# Shaping a nanobody interface against a bacterial CENP-V/GFA domain-containing protein

Target sequence: MSDLEGGCACGSVRYKITQPPIAVGVCHCRQCQYSSGGGPNYVALAPRTAFELTKGYPKGFKSAGGSGSDVERVFCPECGTPLYSDPASMPFLAVKVGSLDDPSALSPAMHIWTAEAPPWHQMTPGLPAFPQGPPG

Starting nanobody (VHH): QVQLVESGGGLVQAGGSLRLSCAASGSTSSIFGMGWYRQAPGKQRDFLAVIASGGNTSYADSVKGRFTISRDNAKNTAYLQMNSLKVEDTAVYYCAAFDFSDDFKDYWGQGTQVTVSS

Computed backbone of the complex, before any changes:
Amino acid sequence: MSDLEGGCACGSVRYKITQPPIAVGVCHCRQCQYSSGGGPNYVALAPRTAFELTKGYPKGFKSAGGSGSDVERVFCPECGTPLYSDPASMPFLAVKVGSLDDPSALSPAMHIWTAEAPPWHQMTPGLPAFPQGPPG
Amino acid sequence: QVQLVESGGGLVQAGGSLRLSCAASGSTSSIFGMGWYRQAPGKQRDFLAVIASGGNTSYADSVKGRFTISRDNAKNTAYLQMNSLKVEDTAVYYCAAFDFSDDFKDYWGQGTQVTVSS
Repeated sequence: MSDLEGGCACGSVRYKITQPPIAVGVCHCRQCQYSSGGGPNYVALAPRTAFELTKGYPKGFKSAGGSGSDVERVFCPECGTPLYSDPASMPFLAVKVGSLDDPSALSPAMHIWTAEAPPWHQMTPGLPAFPQGPPG
Repeated sequence: QVQLVESGGGLVQAGGSLRLSCAASGSTSSIFGMGWYRQAPGKQRDFLAVIASGGNTSYADSVKGRFTISRDNAKNTAYLQMNSLKVEDTAVYYCAAFDFSDDFKDYWGQGTQVTVSS
């Protein structure tokens, strides 16, 4: 698989992903709605060793996640584009698919946290959709 | 409220194999992926392998080709098959579970000891 490339809307921050994402999905939880400005978050989990900033200096907002571990939510300071979330304890980054140059290069496999979705969030026909997360 | 229980650790001679198991229980509907880490005495915890619920995997370079992660979704159990073990693989092996929500929740097991003798 060739490298995926992406960045912010204004071009000040650029990155590449050099290995296939571990997973691609759609999250409808309330935190993801805040991060997306109302829609779900479309997320690709990229191995940390496969992610490289190639231009610019993004800014992060660090806070505790749901388990208390640090999560840094990273965005372009010039235009505000959300780029990825960085959970400090994990071997991956959660890249916002909307920041890829070609988001159609990826296909989401599932929807999670659909119970938190407003009625106008639509689910892709034919994909599994889980009210709170993947089934156990 | 996810609990992870590792099993399958123990003593093995160099060149041998072990299979570790990690069973997840509790509110597992939010689990997206499971992974294996290890920590040798005096060292930082190292990532080894991760598997997503859809079956995609990623491995640390240090174990690629020797270790294989797999998952039984019906049992919510991840496995780590470890082959061609070396003395430097001696460590406590930890299982982790996580989802991809922007609120990220990670869960960790208590660990299982693997000791590789020469």

The site on this CENP-V/GFA domain-containing protein mixes nonpolar and polar surfaces. In the binder's CDR3, Phe98, Phe100 and Phe104 cover target residues including Leu45, Val71, Met90 and Phe92. Binder Asp102 pairs with target Arg73 and Lys96, while binder Asp106 hydrogen-bonds to a group of target serines. CDR1 reaches target Met110, and CDR2 rests on target Ile22.

Numbering runs sequentially along each chain, without an antibody scheme, and edits are always to the binder. All structures and binding changes here are computed predictions, with nothing measured.

## CDR1 and the CDR3 aromatics

The first design is Ser30Thr/Phe98Ile/Phe100Val. Binder Ser30 grazes target Gln132 to Pro134, Phe98 lies on target Met90 and Phe92, and Phe100 spans a target patch including Val43, Leu45 and Ile112. The modelled interface deteriorates sharply relative to the start, and no reliable pose emerges. Shrinking both rings may remove too much packing, though the edits cannot be separated.

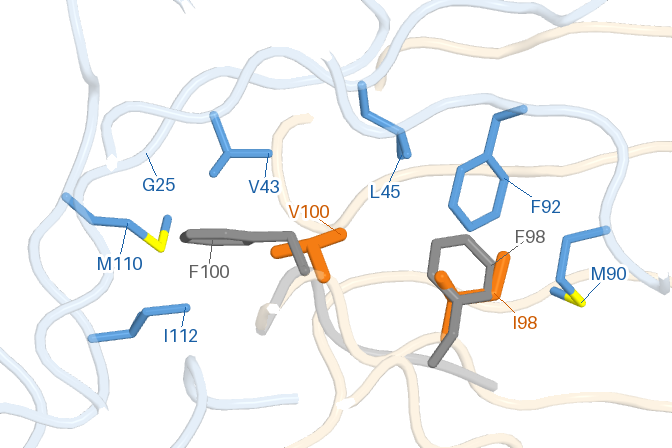
Phe100Val and Phe98Ile, old side chains gray and new ones orange, with target residues including Leu45, Met90 and Phe92 in blue. In every panel, a dashed line is a polar contact in that particular model; the text goes by what most predictions agree on, which may be fewer bonds.

Thr28Ile changes a CDR1 residue with no lasting target contact. The modelled interface improves, making this the running best. Ile28 makes no steady contact either, but binder Ile31 now meets target Met110, Ile112 and Phe130, while binder Phe32 leaves target Leu45. The benefit is probably indirect, through the way CDR1 sits.

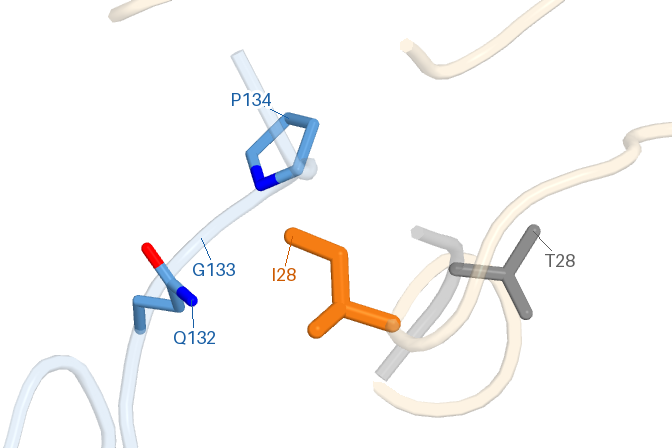
Thr28Ile with target Gln132, Gly133 and Pro134, the old binder overlaid on the new pose.

## The CDR3 aspartates and their neighbours

Next, on the Ile28 background, comes Ser101Asn/Asp102Glu/Asp106Ser. Ser101 only brushes the target; Asp102 has its salt bridges plus hydrogen bonds to target Ser35 and Ser85; Asp106 bonds to target Ser67 and Ser89. Here the modelled interface deteriorates. Asn101 reaches target Trp113 and Glu102 still pairs with target Arg73, but the other polar links disappear, which likely explains the decline.

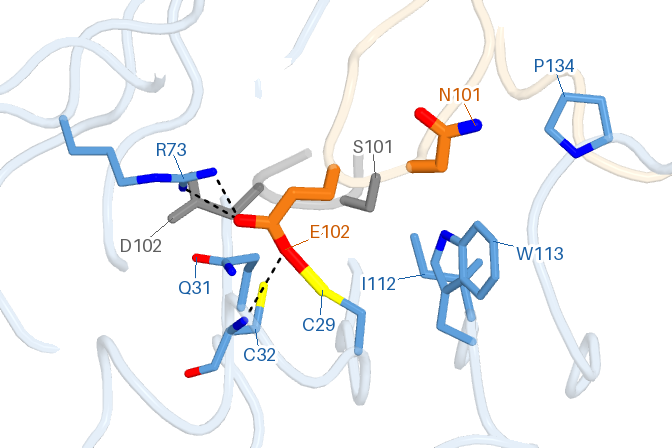
Asp102Glu and Ser101Asn with target Cys29, Gln31, Arg73 and Trp113.

Asp106Leu alone replaces the residue that bonds to target Ser67 and Ser89 and leans on target Met90. The modelled interface deteriorates. Leucine keeps the methionine contact but none of the hydrogen bonds, suggesting that this position earns its place through polar interactions.

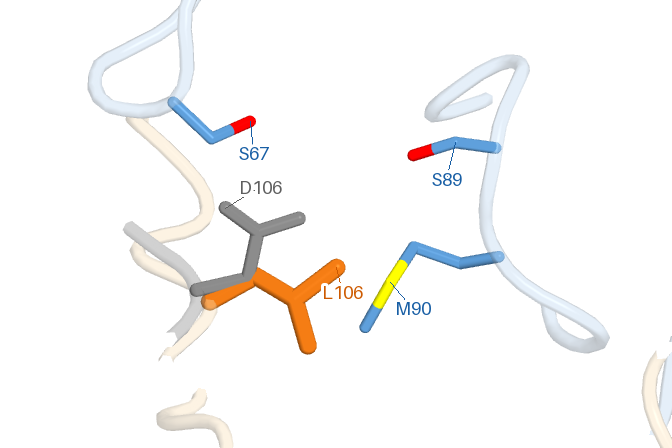
Asp106Leu with target Ser67, Ser89 and Met90.

Phe32Tyr/Phe98Tyr/Phe104Arg alters rings that touch, respectively, target Pro134, the target Met90/Phe92 pair, and a target pocket including Val71, Pro87 and Ala94. A large deterioration of the modelled interface follows, and the binder cannot be placed with confidence. Burying arginine's charge in a mostly nonpolar pocket is a plausible cause, although either new hydroxyl could contribute.

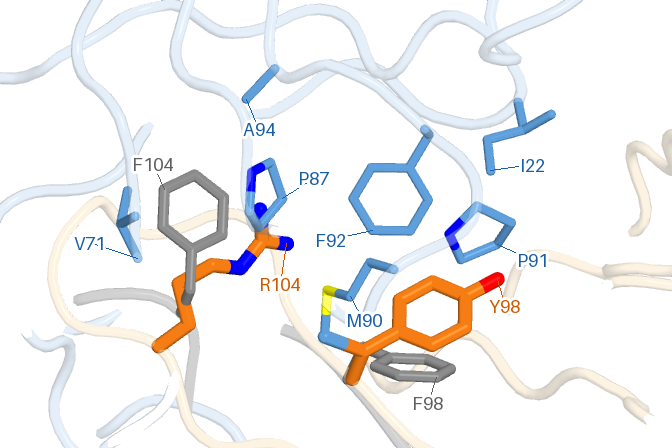
Phe104Arg and Phe98Tyr with target Val71, Pro87, Met90 and Phe92.

Asp102Lys reverses the charge facing target Arg73 and Lys96. The modelled interface holds about level, so the running best stays. The binder shifts, and Lys102 finds target Glu116 while lying against target Cys29 and Trp113. An alternative salt bridge seems to help offset those lost.

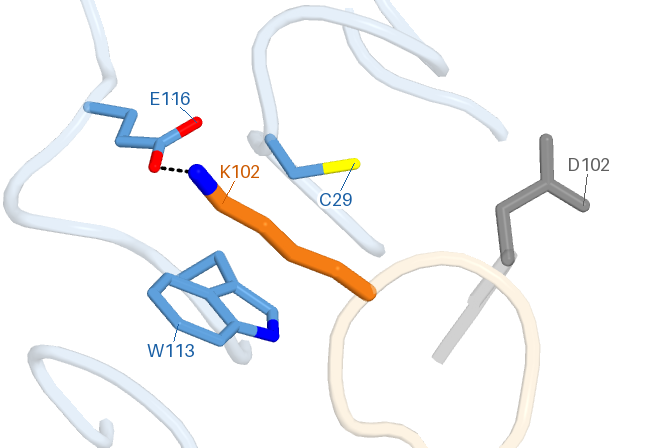
Asp102Lys with target Cys29, Trp113 and Glu116, the old binder overlaid on the new pose.

In Phe32Trp/Lys105Arg/Asp106Ser, the outgoing Phe32 touches target Pro134, Lys105 touches target Gly66 and Trp113, and Asp106 holds the target serines. This combination makes the modelled interface deteriorate. Arg105 preserves the lysine's contacts, but Trp32 has no stable partner and Ser106 retains only a backbone bond to target Ser67. Those losses are the likelier causes.

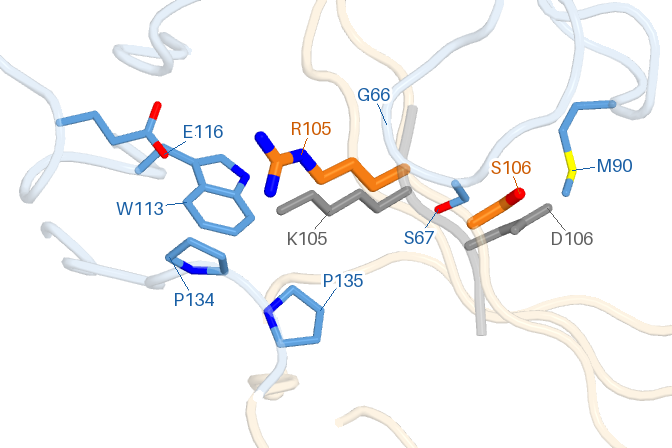
Lys105Arg and Asp106Ser with target Gly66, Ser67, Met90 and Trp113.

Ser58Gly/Phe98His/Asp103Thr/Asp106Lys spans CDR2 and CDR3. Ser58 skims target Pro47, Asp103 touches target Gln31 and bonds to target Gly66, and both Phe98 and the serine-bound Asp106 contact target Met90. The modelled interface deteriorates severely, leaving no trustworthy pose. Disturbing nonpolar packing and hydrogen bonds together may be the problem.

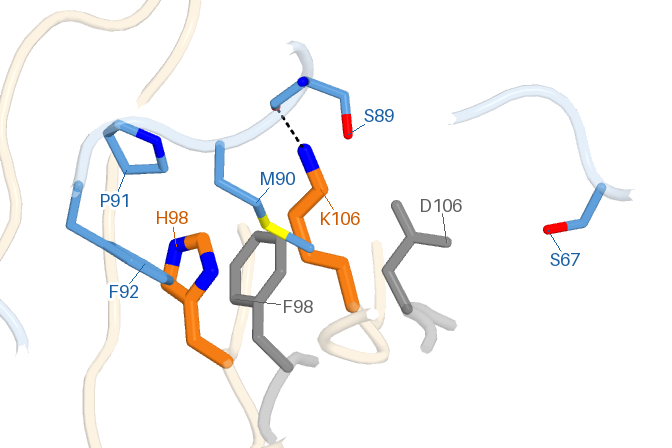
Asp106Lys and Phe98His with target Ser67, Ser89, Met90 and Phe92.

Ile28Pro/Phe98Val/Asp106Ile replaces the same neighbours of target Met90, along with Ile28, which has no steady partner. Again the modelled interface deteriorates greatly and the pose is uncertain. Valine has less reach than phenylalanine, an isoleucine side chain cannot hydrogen-bond, and proline restricts the backbone; any of these could matter.

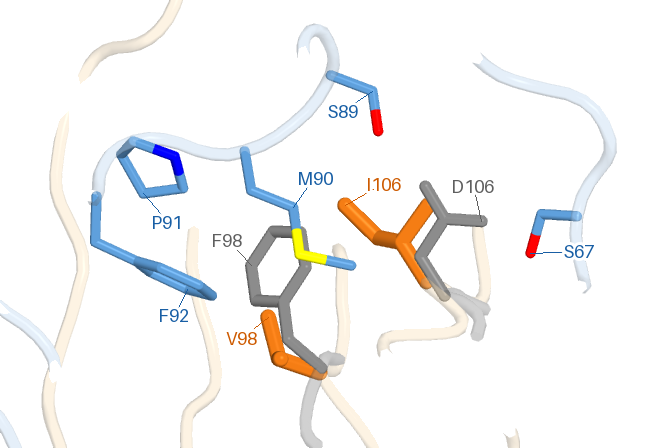
Asp106Ile and Phe98Val overlaid on the earlier pose, with target Ser67, Ser89, Met90 and Phe92.

## Around target Trp113 and the C-terminal loop

The next design is Ile31Arg/Asp102Glu/Phe104Tyr/Tyr107Thr. Ile31 sits on target Met110, Ile112 and Phe130, Asp102 pairs with target Arg73 and Lys96, Phe104 fills its pocket, and Tyr107 touches target Pro134. The modelled interface deteriorates. Glu102 keeps the salt bridges and Tyr104 the pocket contacts, whereas Arg31 moves to target Pro134 and Thr107 disengages. Binder Asp103 also loses a bond to target Gly66. Losses around the pocket may therefore matter more than the change inside it.

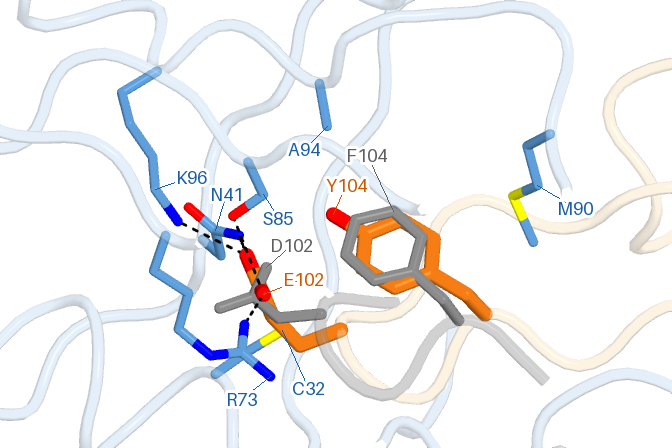
Asp102Glu and Phe104Tyr with target Arg73, Ser85, Met90 and Lys96.

Ser101Val/Lys105Ala/Tyr107Phe edits a serine lightly touching target Cys27, Cys29 and Cys32, a lysine on target Gly66 and Trp113, and a tyrosine on target Pro134. The result is a deterioration of the modelled interface. Losing the long lysine side chain might be responsible, but without a dependable pose, contacts cannot settle it.

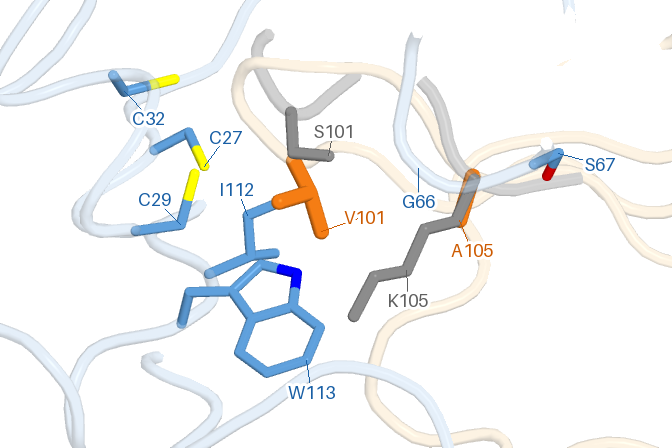
Ser101Val and Lys105Ala overlaid on the earlier pose, with target Cys29, Gly66 and Trp113.

Ile31Phe/Ser101Arg changes that same loosely engaged serine and the isoleucine on target Met110, Ile112 and Phe130. The modelled interface improves, and both edits enter the running best. Arg101 lies against target Cys29 and Trp113, while Phe31 has no persistent contact. Binder Phe104 gains a backbone bond to target Gly66, and binder Asp102 loses its salt bridge to target Arg73. Arginine's reach is an appealing explanation, but it is not tested alone.

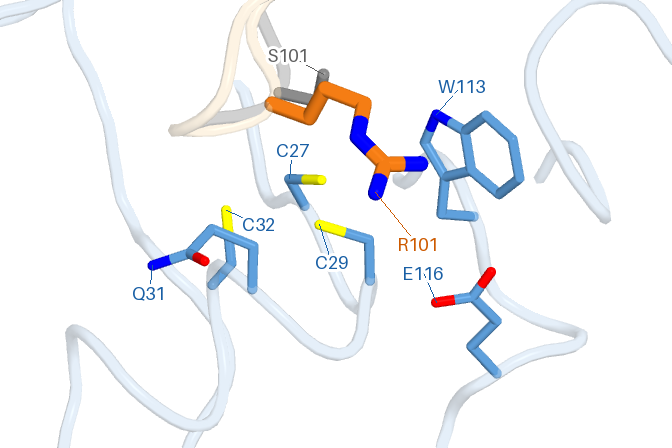
Ser101Arg with target Cys29, Trp113 and Glu116.

With Ser27Leu/Ser29Gly/Arg101Lys/Asp102Asn, the old Ser27 touches target Pro135, Ser29 grazes target Phe130, Arg101 lies on target Cys29 and Trp113, and Asp102 links to target Ser35, Ser85 and Lys96. The modelled interface deteriorates and the pose moves. Lys101 keeps the arginine's partners and adds a salt bridge to target Glu116, but Leu27 loses contact and Asn102 merely touches target Gln31. The new ion pair apparently cannot repay the losses.

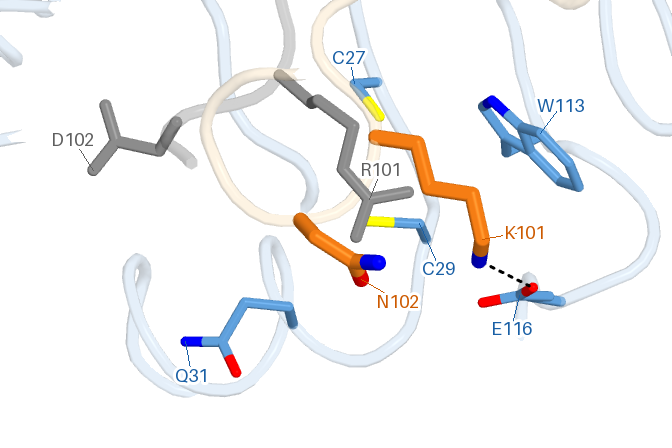
Asp102Asn and Arg101Lys with target Gln31, Trp113 and Glu116, the old binder overlaid on the new pose.

Phe32Met/Asp102Phe replaces a ring that currently lacks steady contacts and the aspartate paired with target Lys96. The modelled interface deteriorates steeply, with no credible placement of the binder. A bulky hydrophobe probably suits the polar surroundings of position 102 poorly, though Met32 may share the blame.

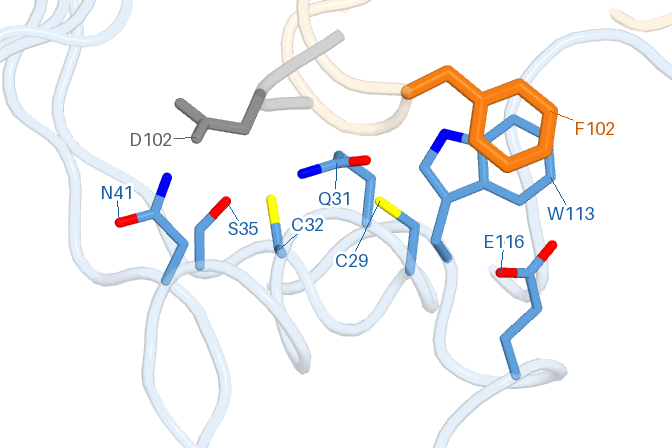
Asp102Phe overlaid on the earlier pose, with target Gln31, Cys32, Ser35 and Asn41.

## CDR2 and the middle of CDR3

Phe31Ile/Ser53Trp/Lys105Arg involves little existing contact: Phe31 has no steady partner, Ser53 brushes target Met110, and Lys105 now only skims target Gly66. The modelled interface improves, and all three edits carry forward. Trp53 covers target Met110, Phe130 and Pro134, Arg105 rests on target Gly66, and Ile31 grazes target Pro134. A broad indole on that nonpolar patch is the most suggestive change, although its effect is not isolated.

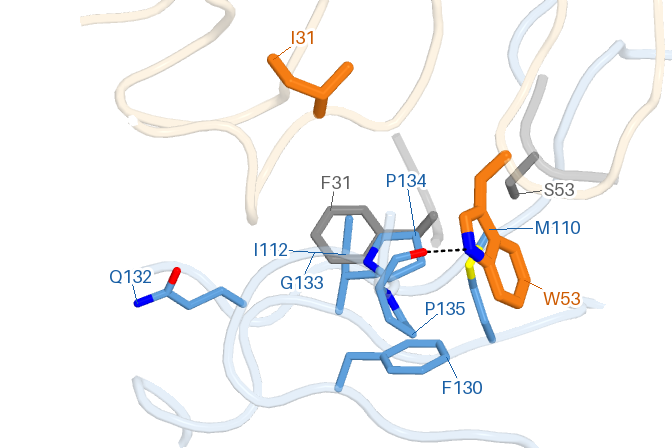
Ser53Trp and Phe31Ile with target Met110, Phe130 and Pro134.

In Gly33Ile/Asp102Gly/Phe104Tyr, neither Gly33 nor, by now, Asp102 has a stable target contact, while Phe104 occupies the pocket by target Val71. This set improves the modelled interface and becomes the running best. Ile33 reaches target Leu45 and Phe92, the Gly102 backbone bonds to target Arg73, and Tyr104 keeps most pocket contacts. Added packing and a more flexible loop may both help.

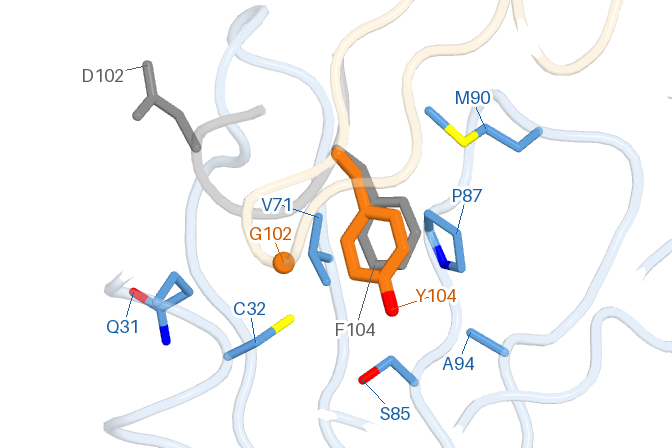
Phe104Tyr and Asp102Gly with target Gln31, Val71, Pro87 and Met90.

Phe32Asp/Gly102Asp replaces a ring now lying on target Ala23, Met110 and Pro134, and the glycine bonded to target Arg73. The modelled interface deteriorates. Asp102 recovers a salt bridge to that arginine, but Asp32 makes only glancing contact, and binder Tyr104 loses its backbone bond to target Gly66. Charge beside a nonpolar patch, or reduced loop freedom, could outweigh the ion pair.

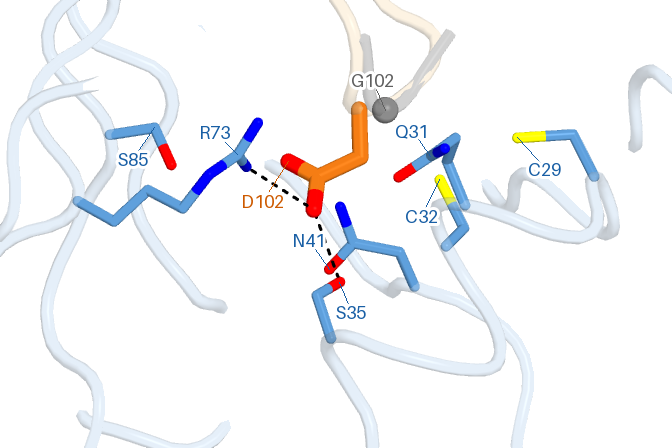
Gly102Asp with target Gln31, Cys32, Ser35 and Arg73.

Ser30Gly/Ser58His/Phe100Val/Asp103Asn touches every CDR. Ser30 brushes target Pro134, Ser58 meets target Ile22 and Pro47, Phe100 covers target Val43, Leu45, Phe92 and Ile112, and Asp103 pairs backbones with target Gly66. The modelled interface improves, and the edits are kept. His58 retains the serine's partners, Val100 holds target Leu45 and Phe92, and Asn103 adds target Gln31 while keeping the backbone bond. These contacts do not clearly explain the gain. Valine is evidently tolerated at position 100 here, perhaps because binder Phe98 remains and binder Ile33 shares the patch.

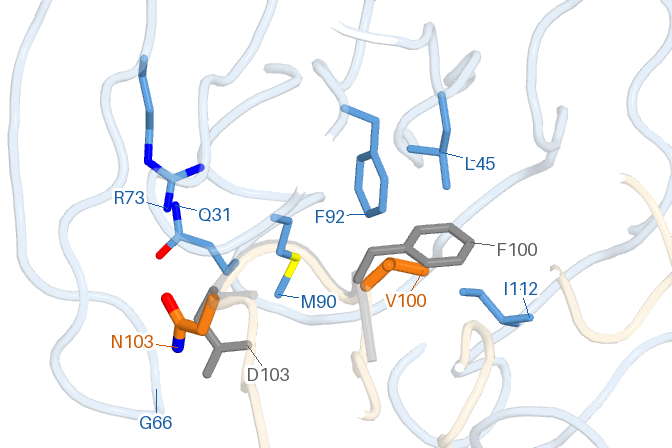
Asp103Asn and Phe100Val with target Gln31, Leu45, Gly66 and Phe92.

## What the target wants

This last design is the best overall, with a confident pose and a modelled interface greatly improved over the start. It carries Thr28Ile/Ser30Gly/Gly33Ile/Ser53Trp/Ser58His/Phe100Val/Ser101Arg/Asp102Gly/Asp103Asn/Phe104Tyr/Lys105Arg.

Final sequence: QVQLVESGGGLVQAGGSLRLSCAASGSISGIFIMGWYRQAPGKQRDFLAVIAWGGNTHYADSVKGRFTISRDNAKNTAYLQMNSLKVEDTAVYYCAAFDVRGNYRDYWGQGTQVTVSS

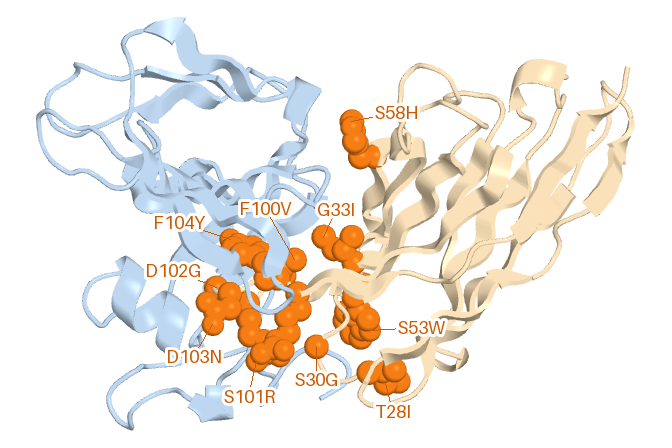
The whole final complex, target pale blue and binder pale orange, with side chains that differ from the start as orange spheres.

The predictions favor an aromatic core in CDR3: Phe98 against target Met90, and phenylalanine or tyrosine at 104 in the pocket lined by target Val71, Pro87 and Ala94. Every design replacing binder Phe98 deteriorates sharply, although each carries other edits. Beside that core they favor Asp106 bonded to target Ser67 and Ser89, a preference backed by a single edit, and backbone pairing from binder positions 103 and 104 to target Gly66.

Around the core, the favored binder spreads nonpolar contact widely, with Phe32 and Trp53 at target Met110 and Pro134, and Ile33 and Val100 at target Phe92. Binder Arg101 extends to target Cys29 and Trp113, while binder Asn56 and His58 hold target Ile22. Binder Ile28 appears to help indirectly.

Binder position 102 need not be acidic: lysine is roughly neutral, and the best design uses glycine. With the caution that most evidence comes from combined edits, the predictions argue against a bulky hydrophobe at 102, charge at 32 or 104, and giving up the hydrogen bonds at 106. An added salt bridge is no assurance of better predicted binding when packing or hydrogen bonds are lost along with it.